Target, an mRNA interferase from Micrococcales: MLIARGDVVWVDPGTPRGSAPAVLRPAVVVQEDWLNASDIATVVIVPLTSNLRLGAFPGNVVVPAAATGLEHDSVAVVSQVGPVSRECLEPYPVGRLPPHVMGEISTGIRLVLGV

Starting antibody Fv, with heavy (H:) and light (L:) chains each numbered sequentially: VH: EVQLVESGGGLVQPGGSLRLSCAASGFTISAKAMNWVRQAPGKGLEWVGEISGKFYDSTTHYAESVKGRFTISRDDSKNSLYLQMNSLKTEDTAVYYCARFLKLSIPSKNAKGRFQPWGQGTTVTVSS VL: DIVMTQTPLSLSVTPGQPASISCKSSQSLLDDEGKNLLNWVLQKPGQSPQRLIYEASNRFSGVPDRFSGSGSGTDFTLKISRVEAEDVGVYYCMQILSFPTFGQGTKLEIK

The two are predicted to dock like this:
């Protein structure tokens, strides 16, 4: 699957047995494209949530529905930046964030990581 | 497009064995939980079992009615799910479906075509 | 196992009239995010099950807006505002909070 930084993708990490269903969760690809083009088995993402209250947390970014292909506005939860296996991605990104939103997300990541 | 296509059904005698296949397209099954569901003639739907994603050790669970007789597996290289049925009983006569059940954390019209797919089914008849 | 109980098991409706189907679960279907993990499917005569409603109230793509789902926790309802001839079939509720289980089905007929 061909992906790029700023893509909005669906992630399904597989359901733990017996206690919860599989969850299809949206995320933003924050991994640089030179890594995306490589054979690396993981992709660094920031998850999206519909809990808009999290938009008030320092570094988090409110993302408009029009940019994500979701029915509602969402929040990029930058403190949850991390890798997922490429195999957990659904094929075909469903949106791409505009550069200014990606800039806000990048700033938020720097804030929460202290870099 | 997301599709699940079952195959391998047929007529088998009690005590026999049969292997069903489910070919997935439009998504990769390796990291996904997958399910088998069956429907006996004139009856309702019955869950048969599941296999979890590979990052959860591909752990399987079965309905009590088939436990010890049925085994779920998948072959990631063929993007296919299997149901091995041994020691078949007349009560196992049914249409067998593969399916993927999941929740959607944020609603999206763009995800609906790939969301919770069902196969078209393959028929197993166990009779003497 | 979570037991799903549907009422009625059979329903005969004059075309253009409303229909209502109840589904009750033996325990709450709310997940840790407050979503009700209850689906409705329709099996038309001679066909495989088709998706209608997910998460209690959301229609799948291509499902007419005369279908609506409601309810929370243990009590759920599927309503058809004006029944049409193509709505004939068996309606199942199912839960996916745990290992999936299904209601007994409700057969809808036109009278």
């Amino acid at each position: 699957m061909l992906i790029a930084r700023g893509d909005v993708v669906w992630v399904d990490p597989g359901t733990p047995r017996g206690s919860a269903p599989a969850v299809l969760r949206p995320a933003v690809v924050v991994q640089e494209d030179w890594l995306n083009a490589s054979d690396i088995a993981t992709v660094v993402i920031v998850p999206l949530t519909s809990n808009l209250r999290l938009g008030a947390f320092p570094g988090n970014v409110v993302v408009p529905a029009a940019a994500t292909g979701l029915e509602h506005d969402s929040v990029a939860v930058v403190s949850q930046v991390g890798p997922v296996s490429r195999e957990c991605l659904e094929p075909y990104p469903v949106g791409r964030l505009p550069p200014h939103v990606m800039g806000e997300i990048s700033t938020g990541i720097r804030l929460v990581l202290g870099v | 497009e997301v599709q699940l296509v079952e195959s391998g059904g047929g007529l088998v005698q009690p005590g026999g064995s049969l292997r069903l296949s489910c070919a997935a397209s439009g998504f990769t099954i390796s990291a996904k939980a997958m399910n088998w569901v069956r429907q006996a003639p004139g009856k309702g739907l019955e869950w048969v079992g599941e296999i979890s994603g590979k990052f959860y050790d591909s752990t399987t669970h079965y309905a009590e009615s088939v436990k010890g007789r049925f085994t779920i597996s998948r072959d990631d290289s063929k993007n296919s799910l299997y149901l091995q049925m041994n020691s078949l009983k007349t009560e196992d006569t049914a249409v067998y479906y593969c399916a993927r059940f999941l929740k959607l954390s944020i609603p999206s019209k763009n995800a609906k075509g790939r969301f919770q797919p069902w196969g078209q089914g393959t028929t197993v008849t166990v009779s003497s | 196992d979570i037991v799903m109980t549907q009422t009625p098991l059979s329903l005969s409706v004059t075309p253009g009239q409303p229909a209502s189907i109840s589904c009750k679960s033996s325990q709450s279907l709310l997940d840790d995010e407050g979503k009700n993990l209850l689906n409705w499917v329709l099996q038309k005569p001679g066909q495989s099950p088709q998706r209608l409603i997910y998460e209690a109230s959301n229609r799948f793509s291509g499902v007419p807006d005369r279908f609506s789902g409601s309810g929370s926790g243990t009590d759920f309802t599927l309503k058809i505002s004006r029944v049409e001839a193509e709505d004939v079939g068996v309606y199942y509720c199912m839960q996916i909070l745990s290992f999936p289980t299904f209601g007994q089905g409700t057969k809808l007929e036109i009278k």

Every structure and binding outcome described here was predicted by computation, and none was measured.

The first step, H:Ser108→Pro, was predicted to strengthen binding greatly, and the variant became the current lead. Serine and proline both rested against target Trp10 from this position in CDR-H3, but the surrounding contacts shifted. H:Lys109 gained a backbone hydrogen bond with target Gly69 and a contact with Ala65, and H:Tyr56 reached target Pro13. H:Lys103, H:Ile106 and H:Ala111 let go of target Pro21, Leu48 and Trp10, respectively. Proline restricts the backbone, so it may have held the loop in a shape that suited the target.

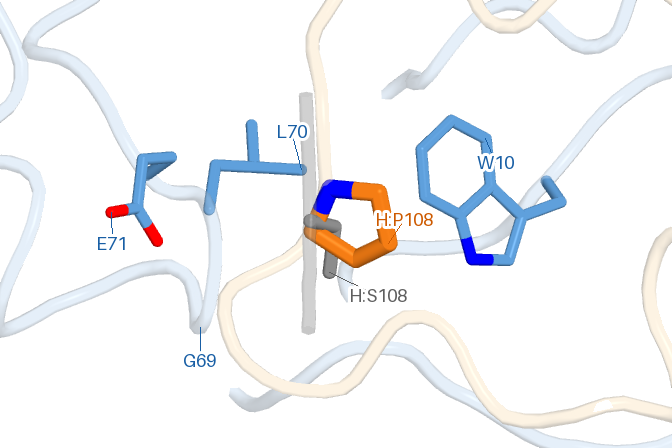
H:Ser108→Pro beside target Trp10, Gly69, Leu70 and Glu71, with the old side chain in gray, the new one in orange and target residues in blue. Only one of the repeated predictions is pictured each time, with dashes for its possible hydrogen bonds; the description keeps to bonds found in a majority of the models.

Step 2, H:Gly26→Tyr/H:Arg100→Tyr, gave a much poorer predicted binder than the current lead. Position 26 in CDR-H1 only grazed target Pro91 and Tyr92 with either residue. In CDR-H3, H:Arg100 had formed salt bridges with target Asp12 and Glu90, whereas the neutral tyrosine touched and hydrogen-bonded to Asp12 alone. H:Lys32 also lost its hold on target Asp12 and the Glu87 backbone. Removing a positive charge from this acidic patch was the likeliest cause, although neither substitution was tested alone.

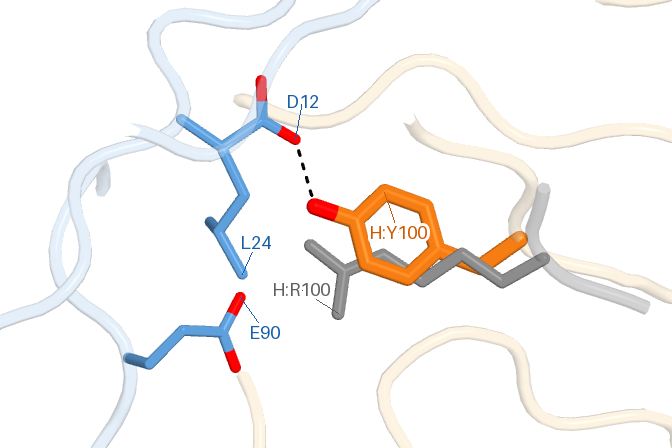
H:Arg100→Tyr with target Asp12, Leu24 and Glu90.

In step 3, H:Lys54→His/H:Tyr56→Phe in CDR-H2 was predicted to weaken binding. Histidine, usually uncharged, replaced the lysine's salt bridge to target Glu87 with a hydrogen bond. Phenylalanine still lay along target Gly14, Thr15 and Pro16 but no longer reached Pro13, and L:Phe99 lost target Ser19. Either the missing charge or the missing hydroxyl could have been responsible.

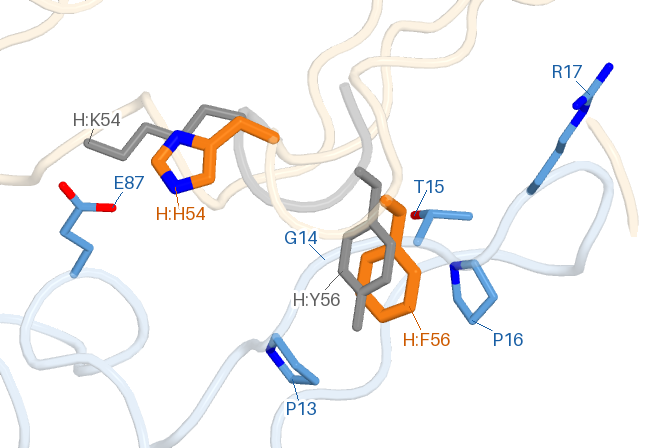
H:Lys54→His/H:Tyr56→Phe with target Pro13 through Arg17 and Glu87.

With H:Met34→Leu, step 4 was predicted to bind more weakly. Neither side chain made a lasting contact with the target from this CDR-H1 position, so the contacts did not explain the result. The methionine may have supported the loop from within the antibody.

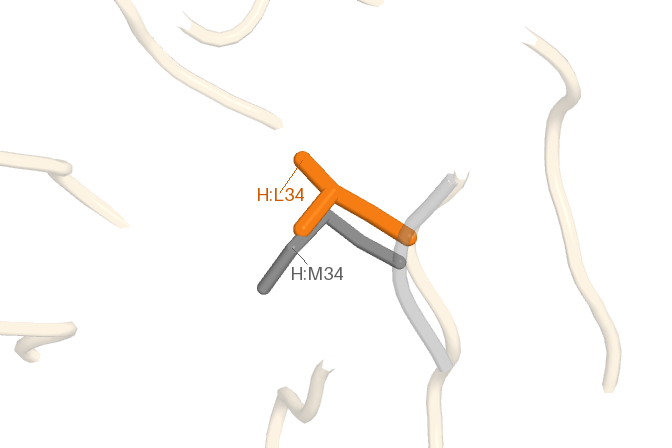
H:Met34→Leu, with no target residue near enough to be drawn.

Step 5 introduced H:Phe115→Gln and yielded a poorer predicted binder. The phenylalanine in CDR-H3 had leaned against target Trp10 and Leu24, while the glutamine found no stable partner on the target. Elsewhere, L:Leu37 lost target Pro21 and H:Ala31 gained a backbone hydrogen bond with target Gly14. Giving up the contact with the hydrophobic tryptophan and leucine plausibly accounted for the cost.

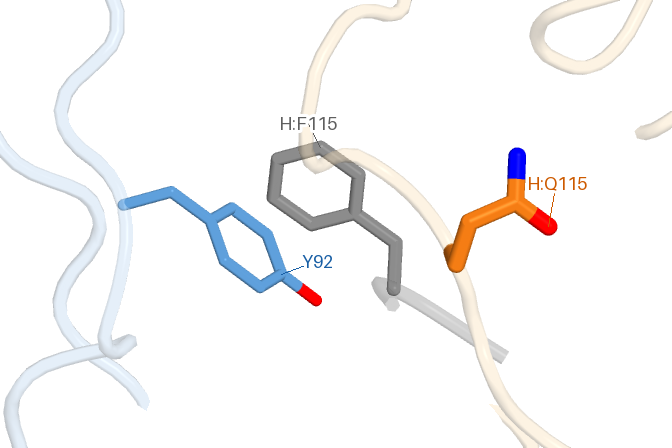
H:Phe115→Gln near target Tyr92, with the old binder laid onto the new pose.

The CDR-H3 pair H:Ile106→Leu/H:Arg114→Lys, step 6, was predicted to weaken binding. Leucine kept the isoleucine's contacts with target Pro26, Thr49, Ser50 and Leu70 and added Leu48, while lysine lay against target Tyr92 as arginine had. These contacts offered no clear reason for the decline. Conservative chemistry and an added contact were no guarantee of a better prediction.

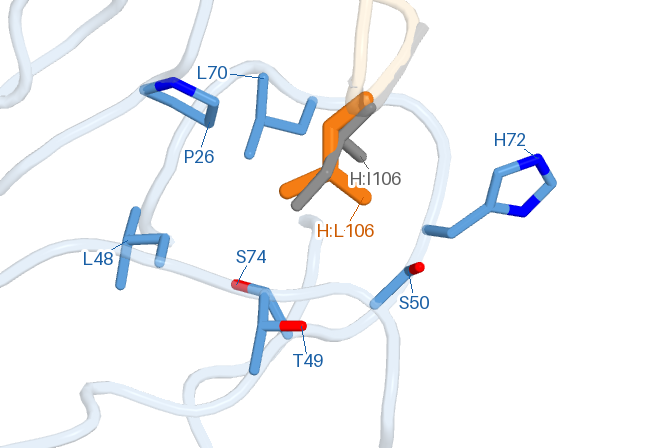
H:Ile106→Leu among target Pro26, Leu48, Thr49, Ser50 and Leu70.

Step 7, H:Leu104→His, was predicted to bind more weakly than the current lead. Both residues met target Trp10 and Leu24 from CDR-H3, so the partners were unchanged. The difference presumably lay in the quality of the fit, with a polar imidazole ring less suited than leucine to that hydrophobic surface.

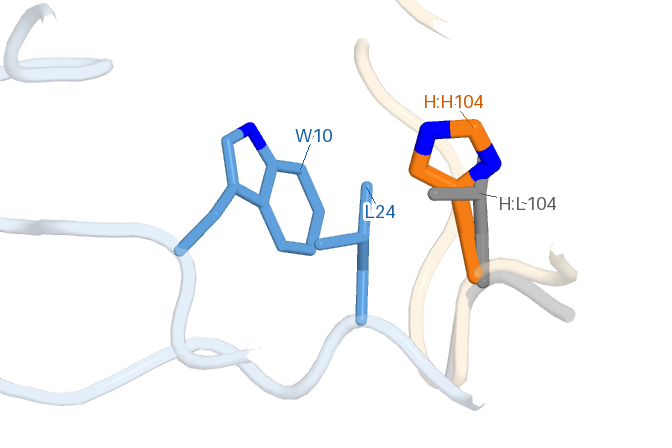
H:Leu104→His with target Trp10 and Leu24.

H:Lys109→Phe/H:Arg114→Val, in step 8, produced a far poorer predicted binder. In the current lead, H:Lys109 lay against target Ala65, Gly69 and Leu70 and shared a backbone hydrogen bond with Gly69, while H:Arg114 touched target Tyr92. The variant could not be placed reliably on the target, so its contacts were unknown. Both substitutions exchanged a long, charged side chain for a hydrophobic one, and their effects could not be separated.

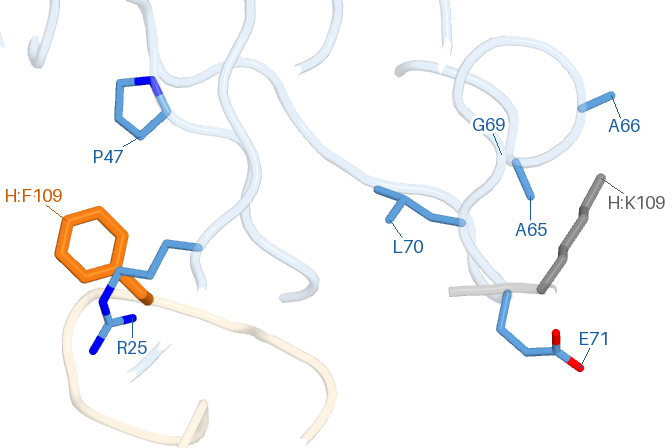
H:Lys109→Phe near target Ala65, Gly69, Leu70 and Glu71, with the variant laid onto the earlier design's pose.

At step 9, H:Pro108→Thr was predicted to weaken binding sharply. Threonine still touched target Trp10, but H:Lys109 lost target Ala65 and Gly69, including the backbone hydrogen bond, and H:Lys103 returned to target Pro21. This undid much of the first step and supported the idea that proline mattered through the loop's shape and the placement of its neighbor.

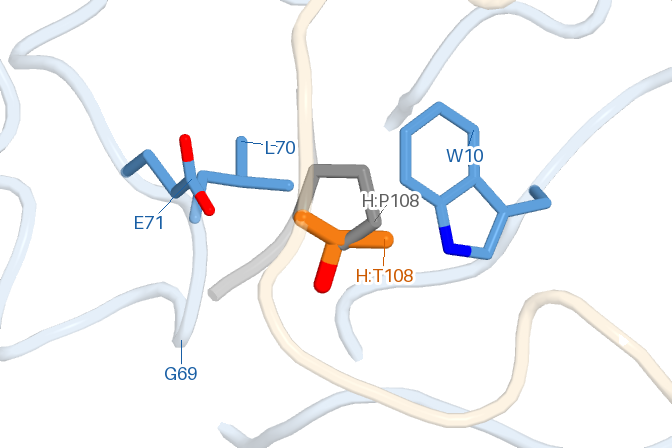
H:Pro108→Thr with target Trp10, Gly69, Leu70 and Glu71.

Step 10 combined H:Lys112→Asp/H:Phe115→Gln, was predicted to bind more tightly, and became the current lead. Position 112 in CDR-H3 had no persistent target contact before or after. This time the glutamine kept the phenylalanine's contacts with target Trp10 and Leu24 and also reached Glu90, although H:Lys32 lost target Asp12. Since the glutamine alone had been unfavorable in step 5, the aspartate made the difference between those variants, perhaps by altering the loop's charge balance so that the glutamine could settle. Aspartate was never tried without it.

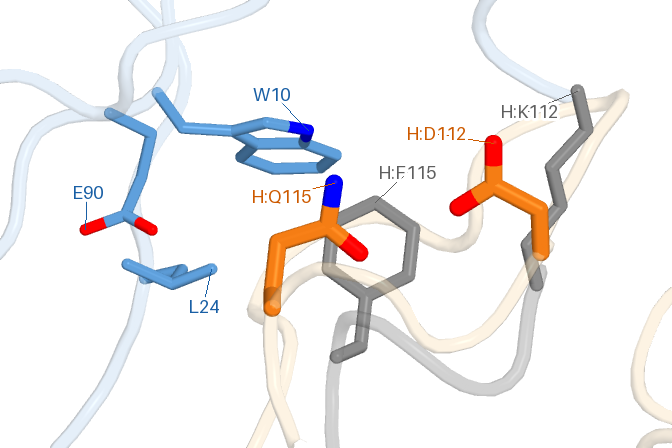
H:Lys112→Asp/H:Phe115→Gln with target Trp10, Leu24 and Glu90.

In step 11, H:Phe55→Tyr/H:Lys103→Tyr left predicted binding about the same and was not kept. H:Tyr55 retained the CDR-H2 contacts with target Ser85 and Cys88 and added hydrogen bonds to Ser85 and Glu87. H:Tyr103 preserved the backbone hydrogen bonds with target Ala22 and Leu24 and extended its contact from Val23 to Pro21 and Ala22. The extra contacts brought no net benefit, possibly because new hydrogen bonds only replaced ones made with water, or because the substitutions offset each other.

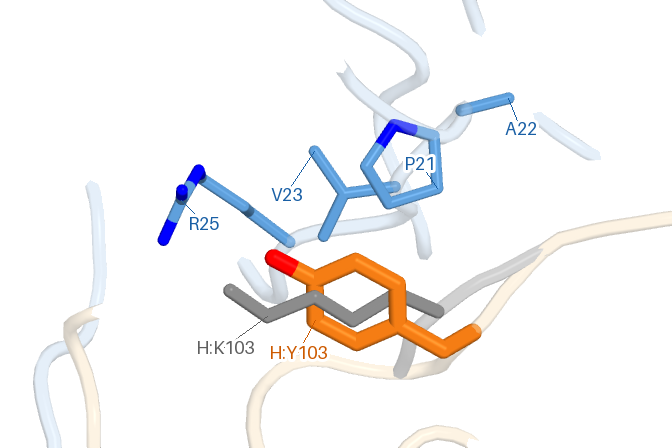
H:Lys103→Tyr with target Pro21, Ala22, Val23 and Arg25.

The variant of step 12, H:Gly53→Gln/H:Pro107→Tyr, was predicted to bind much more weakly. H:Gly53 in CDR-H2 had made no regular target contact, whereas H:Pro107 in CDR-H3 had sat against target Glu71 and His72, with a backbone hydrogen bond to Glu71. No trustworthy arrangement of the new complex emerged. Glycine and proline often set loop geometry, so either replacement might have distorted a binding loop.

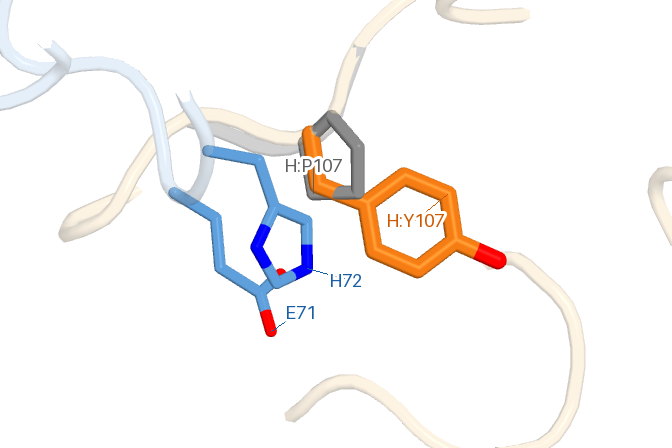
H:Pro107→Tyr with target Glu71 and His72.

Step 13, L:Lys35→Asp/L:Ile96→Arg, gave a better predicted binder, which took over as the current lead. The isoleucine in CDR-L3 had only brushed target Pro21, while the longer arginine lay against it and hydrogen-bonded to the Ser19 backbone. H:Leu104 also picked up contact with target Trp10. Position 35 in CDR-L1 did not engage the target consistently with either residue, but its charge reversal could have acted indirectly, so the gain belonged to the pair.

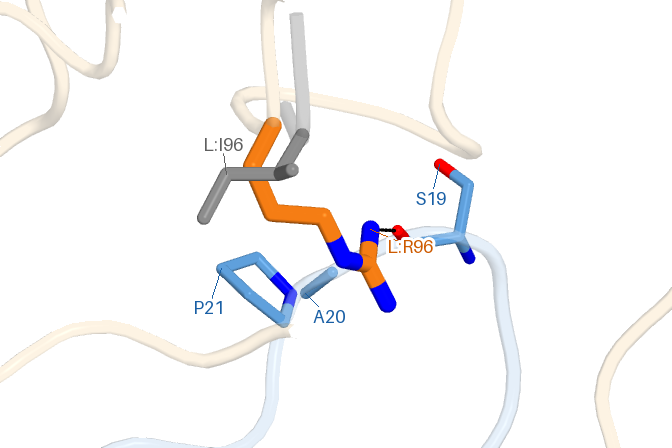
L:Ile96→Arg with target Ser19, Ala20 and Pro21.

H:Pro108→Tyr, step 14, was predicted to weaken binding. Tyrosine kept the contact with target Trp10, spread onto Gly69, Leu70 and Val94, and hydrogen-bonded to the Val94 backbone. Meanwhile H:Gln115 lost target Trp10 and Glu90. The larger footprint apparently did not make up for those losses and for giving up proline's backbone restraint.

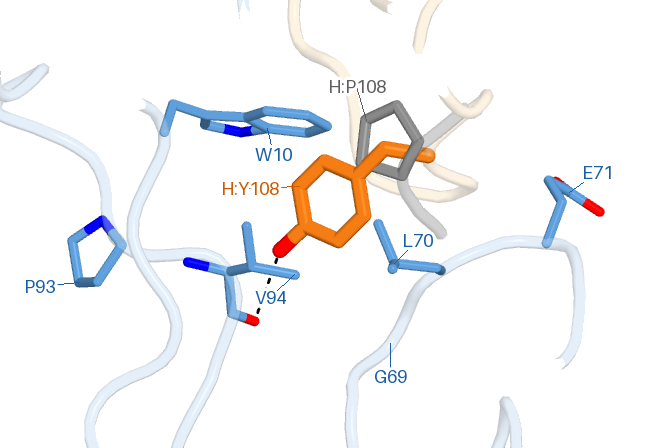
H:Pro108→Tyr with target Trp10, Gly69, Leu70 and Val94.

Step 15, H:Leu102→Val/L:Arg96→Ile, made little difference to predicted binding, and the current lead stood. The shorter valine in CDR-H3 kept target Leu24 but lost Ala22. The restored isoleucine gave up the hydrogen bond to target Ser19 and only skimmed Pro21. This suggested that the arginine was dispensable and that L:Asp35 had contributed in step 13, unless the valine was compensating for the loss.

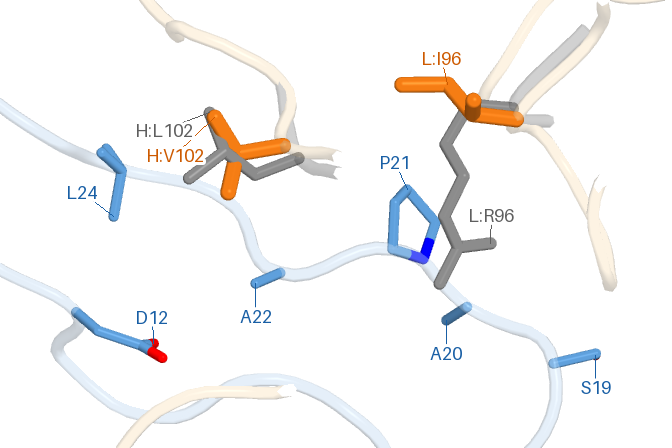
H:Leu102→Val/L:Arg96→Ile with target Asp12, Ser19, Pro21, Ala22 and Leu24.

With H:Ala31→Arg/L:Ser98→Tyr, step 16 was a poorer predicted binder. The alanine in CDR-H1 had fitted against target Glu87 and Cys88. Arginine formed a salt bridge with Glu87 but lost Cys88, while H:Ser30 and H:Lys54 lost their own bonds to that glutamate and H:Phe55 left target Ser85. The large side chain seemed to displace an existing network. In CDR-L3, tyrosine touched target Ser19 without the serine's hydrogen bond, which may also have counted.

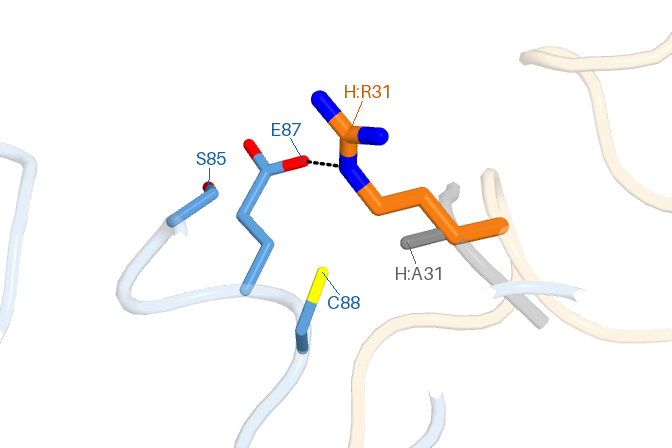
H:Ala31→Arg with target Ser85, Glu87 and Cys88.

In step 17, H:Lys109→Pro was predicted to weaken binding greatly. Lysine had touched target Ala65, Gly69, Leu70 and Glu71, with a backbone hydrogen bond to Gly69, and proline kept only the Glu71 contact. H:Pro107 also lost its packing against target Glu71 and His72, and H:Leu104 lost target Trp10. Proline has neither a backbone NH to donate nor lysine's reach, which probably unseated this stretch of the loop.

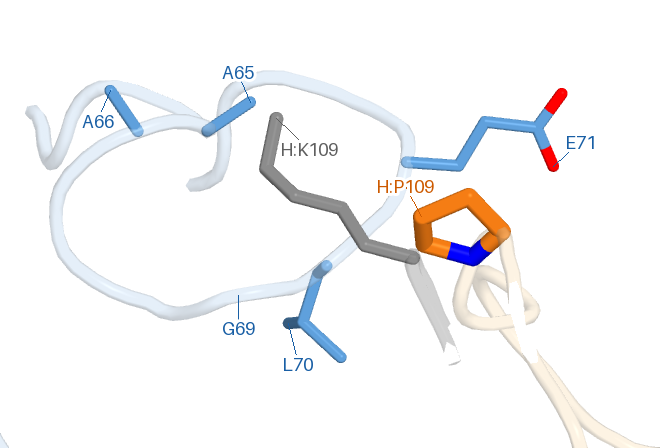
H:Lys109→Pro with target Ala65, Ala66, Gly69, Leu70 and Glu71.

The best design overall came from step 13. It carried H:Ser108→Pro/H:Lys112→Asp/H:Phe115→Gln/L:Lys35→Asp/L:Ile96→Arg, had a confidently modelled interface, and was predicted to bind far more tightly than the starting Fv.

Its sequence: VH: EVQLVESGGGLVQPGGSLRLSCAASGFTISAKAMNWVRQAPGKGLEWVGEISGKFYDSTTHYAESVKGRFTISRDDSKNSLYLQMNSLKTEDTAVYYCARFLKLSIPPKNADGRQQPWGQGTTVTVSS VL: DIVMTQTPLSLSVTPGQPASISCKSSQSLLDDEGDNLLNWVLQKPGQSPQRLIYEASNRFSGVPDRFSGSGSGTDFTLKISRVEAEDVGVYYCMQRLSFPTFGQGTKLEIK

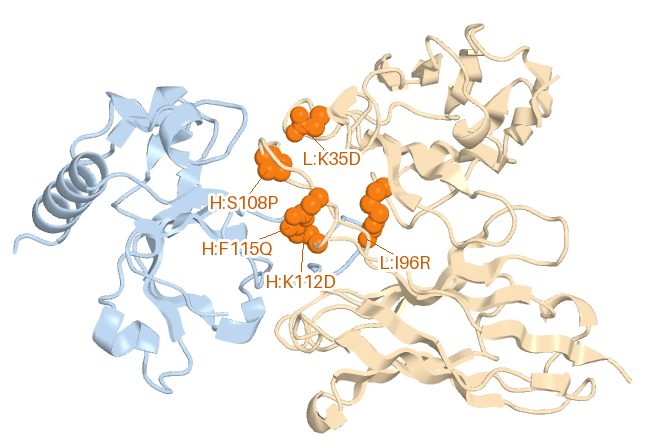
The whole final complex, with the target in pale blue, the binder in pale orange and the side chains that differ from the start as orange spheres.

The predictions favored a binder built around a well-shaped CDR-H3. Its backbone paired with target Ala22 and Leu24 through H:Lys103 and H:Ser105, with target Glu71 through H:Pro107, and with target Gly69 through H:Lys109. H:Pro108 was preferred to serine, threonine or tyrosine, yet proline was strongly disfavored one residue later. The hydrophobic patch at target Trp10 and Leu24 suited H:Leu104 better than histidine, and H:Gln115 was favored there only alongside H:Asp112. H:Ile106 occupied the site around target Pro26 and Leu70.

Opposite the target's acidic residues, the predictions favored keeping positive charges: H:Arg100 at Asp12 and Glu90, H:Lys32 at Glu90, and H:Lys54 at Glu87, with a small H:Ala31 beside it. That reading rested on paired substitutions and, for H:Lys32, on contacts alone. In the light chain, L:Asp35 and L:Arg96 were favored together, while heavy positions 55, 102 and 103 tolerated the paired changes tried. The predictions argued against neutralizing the salt bridges, crowding target Glu87, replacing the CDR-H3 prolines, or assuming that a residue without target contacts, such as H:Met34, was free to change.